The target was an acyl-CoA N-acyltransferase from Teratosphaeria: MVDVWQSDRLIYRGVEESDDDFVTSLTQNAEAFLNSFLDLPTPRRKTYAKDYREYLEKCYLSAIICLRPVATTSSAEVTKPIPIGLVSLRGIAPHMTHHRCTNMGIDISRQYQCQGYGSEAIRWALRWAFEYGNLNRVEISAFEWNEGALRLYERLGFVPEGMRRKALFHKGRYWDMVELGMLAEEWRARSGVEGDVVSV

The starting design was a 77-residue minibinder: GSSSEQDEEDRREARELYERLRRRFRRNIRTANAEDREFLEPALEALIENYAEDRESGGDYDFDMYFEMEAFVSQFE

Here is the predicted structure of the unmutated complex.
């Protein structure tokens, strides 16, 4: 039986108050991740972590991405999964739920980037979205200057749908934001020789 | 069969991407502060090792990984 809350090297779990320092650290370094930081840098109020956790609680999905523990004979410290990132599907307004569409966000801690964990987590979240969440469409955005993210999303099966011209301000310039989407039927076709014959 | 034509195209694309990434990493390492270098240097080492392993494995290149590395290095530019 496949555990829904894990993938090859990763475990996915709910966001807890004890994660606040980790989660806020993902947002403090504008240079640290694939496609998740547009916020105006301002001194943070003491309520920032709580506000962000409340936002995540309203997401359709929000999960801390952790490394699967490696069994050792060491003390209990080795048994804790190490958090490495966050994946989310944005909340859907009650009056919009029939469209079955939302936006994916993903952040991987800088130390753990370049190891395929981002791709693994995106694939997991897409499966959750289409098989369990019954979504028809998942969206993701890529910054114009981040060609690697754009190429990665296209390779994962996202289709470019256009750009929001000069929607971003970064390093003294205005940049476009590329919008991409994936349909449930496209996801099933890519993953899914099994899907065509799944009843068998 | 059909693997020979696709395999050659993949090999060419991977080589070009690898060479471009290696140059980007080296350039950014040259101008990086100590903190950034601690992230960039291990990533460059991983790029080199992963590419060599993919070549030795008969050319099954992990393009997802290379694109993650491309996105990673762009954060320092």
């Amino acid at each position: 039986m496949v555990d829904v809350w894990q993938s090859d090297r990763l475990i996915y779990r709910g966001v807890e108050e004890s994660d606040d320092d980790f989660v806020t650290s993902l947002t403090q370094n504008a240079e640290a991740f694939l496609n998740s930081f547009l916020d105006l840098p301002t001194p943070r109020r003491k309520t920032y972590a709580k506000d962000y956790r409340e936002y995540l609680e309203k997401c359709y999905l929000s999960a801390i991405i952790c490394l699967r523990p490696v069994a050792t004979t060491s003390s209990a410290e080795v048994t804790k999964p190490i958090p490495i990132g966050l994946v989310s599907l944005r909340g859907i307004a009650p009056h919009m739920t029939h469209h079955r569409c939302t936006n994916m966000g993903i952040d991987i801690s800088r130390q753990y980037q370049c190891q395929g964990y981002g791709s693994e987590a995106i694939r997991w979240a897409l499966r959750w979205a289409f098989e369990y969440g019954n979504l028809n469409r998942v969206e993701i955005s890529a910054f114009e200057w981040n060609e690697g993210a754009l190429r990665l999303y296209e390779r994962l099966g996202f289709v470019p749908e256009g750009m929001r011209r000069k929607a971003l301000f970064h390093k003294g310039r205005y940049w476009d934001m590329v919008e991409l989407g994936m349909l449930a039927e496209e996801w099933r076709a890519r993953s899914g020789v099994e899907g065509d014959v799944v009843s068998v | 069969g059909s693997s020979s034509e696709q395999d050659e195209e993949d090999r060419r694309e991977a080589r070009e991407l690898y060479e471009r990434l290696r140059r980007r990493f080296r350039r950014n390492i040259r101008t990086a502060n100590a903190e950034d270098r601690e992230f960039l240097e291990p990533a460059l080492e991983a790029l080199i090792e992963n590419y060599a392993e993919d070549r030795e494995s008969g050319g099954d290149y992990d393009f997802d990984m290379y694109f993650e590395m491309e996105a990673f290095v762009s954060q320092f530019e």

The site combined helical target residues, including R110, S119, R123, G148, R151, L152 and R155, with loop residues such as Q113 through G116 and N146. It was rich in arginine, with glycines that left backbone exposed. The binder met it mainly through its third helix. All structures and rankings here came from computed interfaces, and none was checked by experiment. Each mutant was compared with its parent, the best design up to that point.

The first mutant was F39→L/F72→Q. F39, on the binder's second helix, had rested against the target's R110, and F72, on the third, against Q113 and C114. It ranked far lower, and no reliable binding pose emerged. Losing two aromatic rings probably removed important packing, although the damage could not be assigned to either mutation.

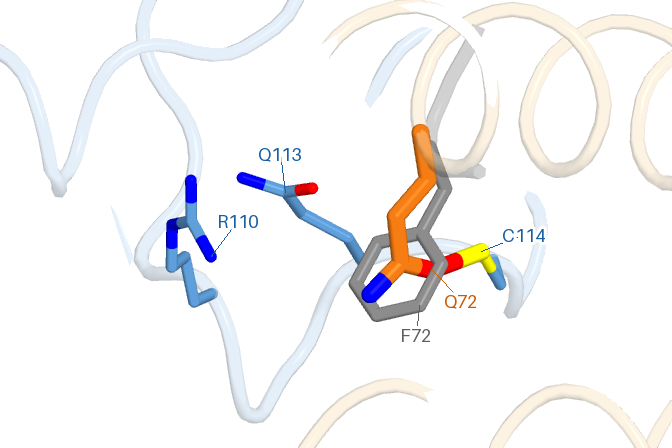
F72→Q near the target's R110, Q113 and C114, with the old side chain in gray, the new one in orange and target residues in blue. These views use one predicted model apiece and draw its polar contacts as dashes; only those that persist from model to model count as bonds in the text.

F67→A changed a third-helix residue that had lain against the target's R151, L152 and R155. This mutant fell far below the parent and could not be placed on the target with confidence. A phenyl ring can cover both a leucine and the hydrocarbon stems of arginines, and alanine's methyl group was presumably too small to do so.

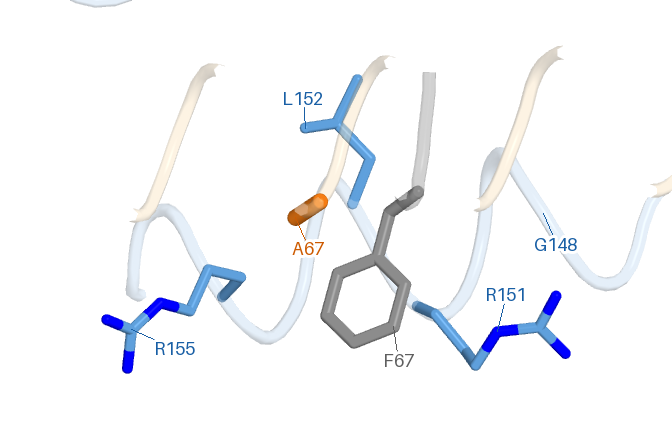
F67→A with the target's G148, R151, L152 and R155.

Next came E68→A, one position along. The glutamate had hydrogen-bonded to the backbone of the target's G116 and S119, and to the S119 side chain. The ranking dropped steeply, with the binding mode left uncertain. A carboxylate is a good partner for exposed backbone NH groups, and these bonds, which alanine cannot make, likely helped fix the helix in place.

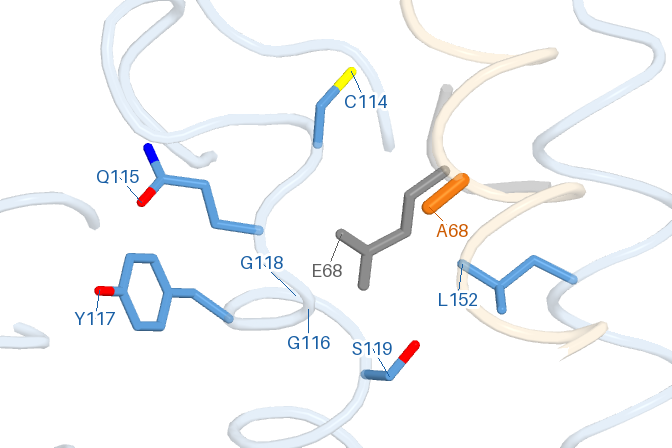
E68→A beside target residues C114 through S119 and L152.

D64→F/E68→H altered that glutamate together with D64, which had formed salt bridges with the target's R123 and R155 and touched S119 and L152. The pair ranked far lower and gave no dependable pose. Swapping two acids for rings plausibly cost both charge pairing and backbone hydrogen bonds, but their separate effects were unknown.

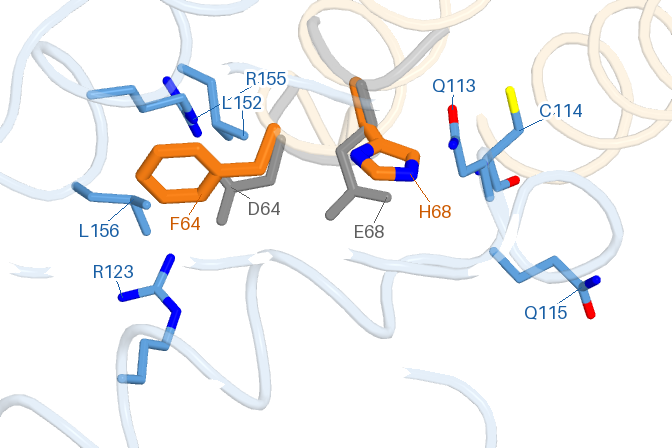
D64→F/E68→H laid onto the parent's pose, with target residues including C114, Q115, R123 and R155.

In M69→F/A71→S, the old methionine had leaned on the target's C114 and the alanine had sat against G148. This mutant ranked higher and became the parent. F69 still contacted C114, while S71 stayed against G148 and added a hydrogen bond to N146. Nearby, the binder's M65 reached C114 and F67 reached G148, though E68 lost its bond to the S119 backbone and E70 its packing against R151. Serine seemed to supply a polar partner while remaining small enough for the close approach to glycine, and the stiffer ring may have suited C114. Neither mutation was tested alone, so the credit belonged to the pair.

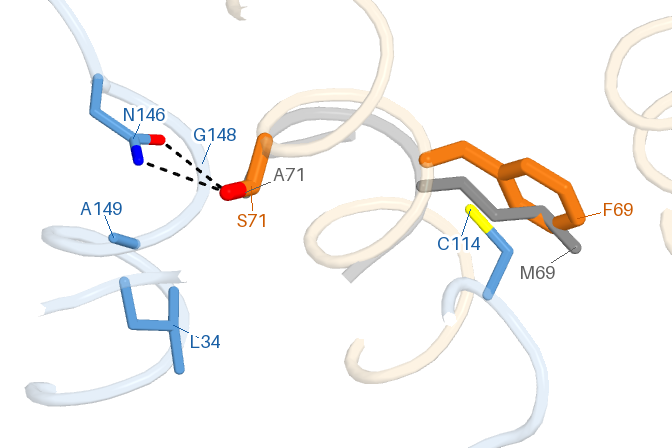
M69→F/A71→S with the target's L34, C114, N146, G148 and A149.

Q75→L/F76→W moved to the end of the third helix. In the parent, Q75 hydrogen-bonded to the target's R110, Q113 and the backbone of A32, and F76 lay against R110. The result was a much lower rank. L75 made none of those bonds and touched N35 instead, while W76 kept contact with R110. The binder's E68 also lost its bond to S119. Putting leucine in a polar network was a likely cost, though the bulkier tryptophan could have contributed.

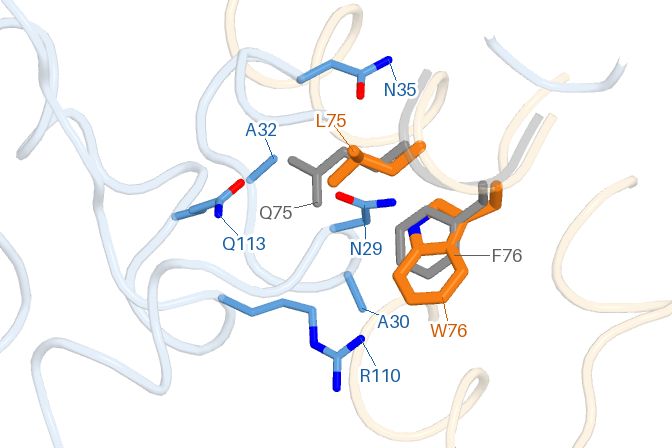
Q75→L/F76→W among target residues including A32, N35, R110 and Q113.

F67→Y/F69→Y added a hydroxyl to two binder rings, the first then contacting the target's G148, R151, L152 and R155, and the second C114. The ranking was essentially unchanged, and the parent was kept. Y67 retained its neighbours apart from L152, and Y69 stayed on C114. The rings apparently did much the same work as before, and neither hydroxyl found a hydrogen bond on the target.

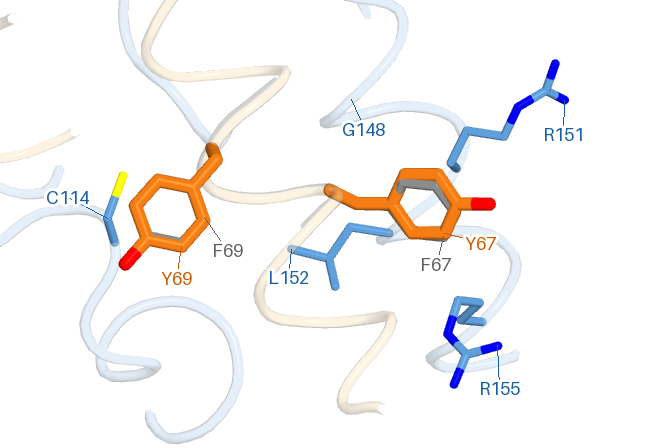
F67→Y/F69→Y with the target's C114, G148, R151, L152 and R155.

F76→Q replaced the binder ring that lay against the target's R110 with an amide. It ranked far below the parent. Q76 did hydrogen-bond to R110, but the binder's Q75 lost its bond to Q113 and F67 drew away from G148. The new bond was evidently a poor substitute for a flat aromatic face, which can cover an arginine and interact favorably with its positive charge.

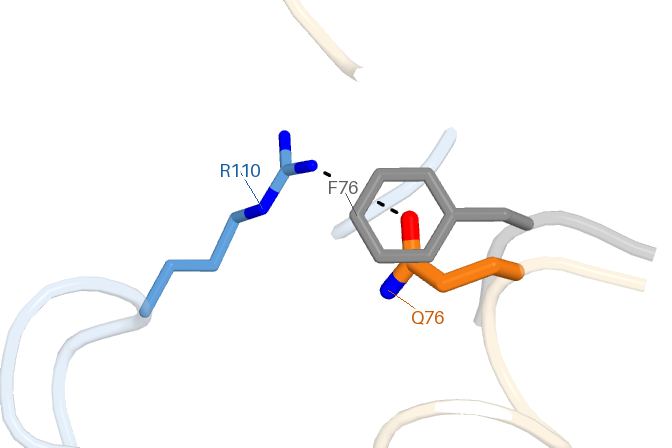
F76→Q next to the target's R110.

T31→S/F67→D paired a first-helix position that had no persistent target contact with the ring spanning G148, R151, L152 and R155. This combination also ranked much lower. S31 stayed out of the interface, while D67 formed salt bridges with R151 and R155 but no longer reached L152. Position 67 was the likelier cause, although an effect of S31 could not be excluded. Taken with the alanine and tyrosine results, this suggested that the patch favored broad aromatic coverage over a short side chain, even one of complementary charge.

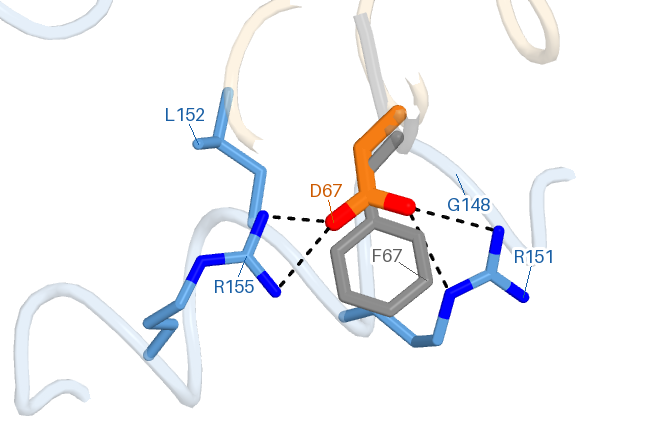
F67→D facing the target's G148, R151, L152 and R155.

F63→L/M65→F changed the early part of the third helix, where F63 had touched the target's R155 and M65 had contacted C114 and Q115. The mutant ranked lower, though less drastically. L63 still met R155, and F65 shifted onto Q115 and G116, leaving C114. Leucine may have covered the arginine less well, or a rigid ring may have fitted the loop less well than flexible methionine. The double mutant could not distinguish these explanations.

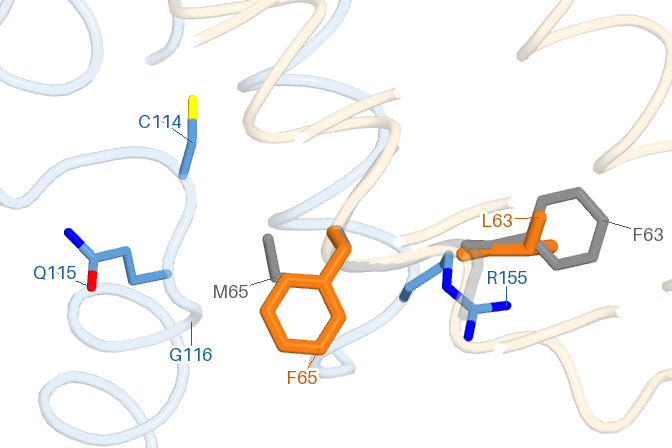
F63→L/M65→F with the target's C114, Q115, G116 and R155.

F76→L put a branched hydrophobic side chain where the ring had met the target's R110. Its rank was far lower than the parent's. L76 left R110 and only grazed K171, and elsewhere the binder's D64 lost contact with L152 and M65 with C114. Hydrophobicity alone did not seem sufficient here. As with glutamine, the missing aromatic face was the probable reason.

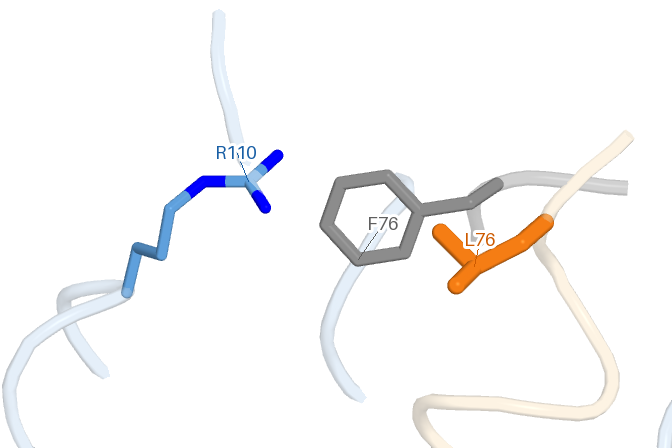
F76→L near the target's R110.

D64→E lengthened by one methylene the acid that paired with the target's R123 and R155 and touched L152. It ranked higher and was carried forward as the new parent. E64 kept the R123 salt bridge and the L152 contact, traded the R155 salt bridge for packing against that residue, and hydrogen-bonded to S119, which the binder's E68 released. The extra reach probably let the carboxylate serve R123 and S119 while the longer stem lay along L152 and R155.

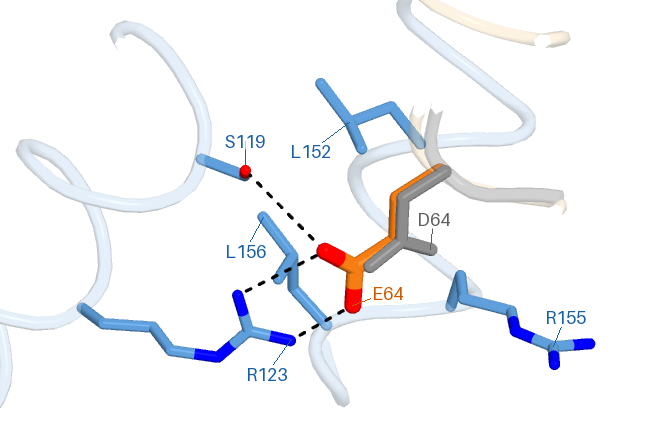
D64→E with the target's S119, R123, L152, R155 and L156.

A46→L/R55→Q involved two second-helix residues, neither in regular contact with the target. The mutant ranked about level with the parent, which stayed in place. L46 just brushed the target's C114 and Q115, and Q55 remained clear of the site. Both positions were probably too peripheral for these changes to matter.

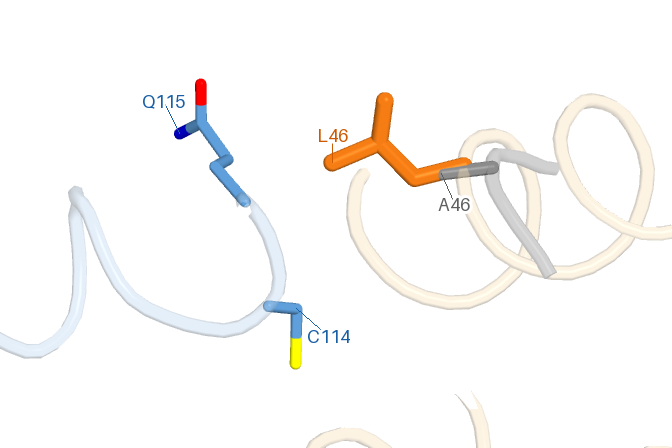
A46→L near the target's C114 and Q115.

F67→Y was then made alone, at the ring lying over the target's G148, R151, L152 and R155. The rank hardly moved, so phenylalanine was retained. Y67 kept all of those contacts, while the binder's E68 regained a bond to S119 and lost one to the Q115 backbone. This supported the idea that the ring was what counted, with the hydroxyl merely tolerated.

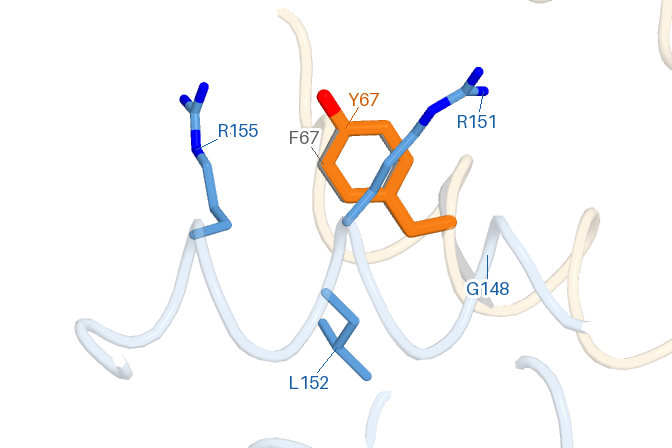
F67→Y against the target's G148, R151, L152 and R155.

A46→L was also tried by itself, enlarging an alanine that had no lasting contact with the target. It ranked about the same and was not kept. The leucine again only skimmed the target's C114 and Q115, presumably burying too little surface to make a difference.

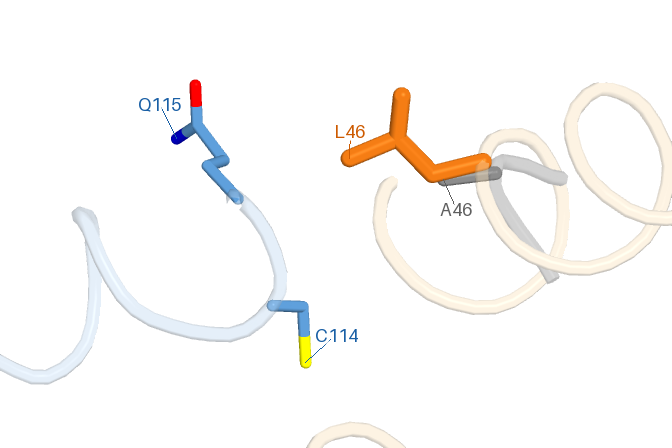
The single mutation A46→L with the target's C114 and Q115.

The best design overall carried D64→E/M69→F/A71→S. It ranked far higher than the starting design, and its interface was predicted with confidence.

Its sequence was: GSSSEQDEEDRREARELYERLRRRFRRNIRTANAEDREFLEPALEALIENYAEDRESGGDYDFEMYFEFESFVSQFE

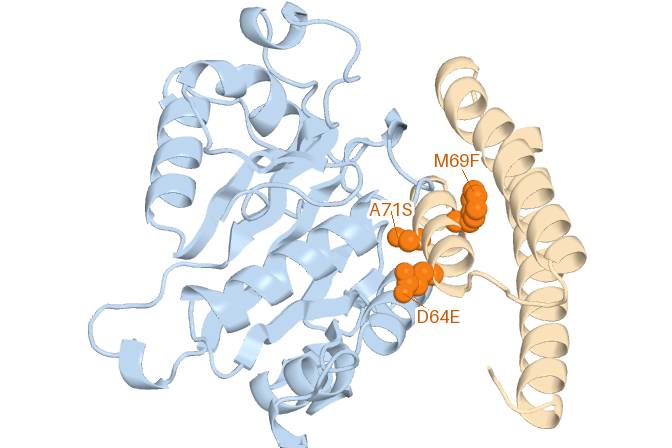
The whole final complex, with the target in pale blue, the binder in pale orange and side chains that differ from the start as orange spheres.

For this target, the predictions favored a helix that combined aromatic packing with well-placed acids. Binder position 67 needed phenylalanine or tyrosine over the target's G148, R151, L152 and R155, and position 76 did best with phenylalanine against R110. Glutamate was favored at 68, facing the backbone of the target's C114 through G116, and at 64, where it reached R123 and S119. F69 against C114 and a small, polar S71 beside N146 and G148 were favored as a pair. The binder's F39, F63, M65, F72 and Q75 also looked worth keeping, though they were only changed in double mutants.

The predictions argued against removing the acid at 68, shrinking the ring at 67, or replacing F76 with leucine or glutamine. In particular, trading an aromatic ring for a salt bridge or hydrogen bond to the target's arginines fared poorly, and a leucine at the rim, at position 46, brought no predicted gain.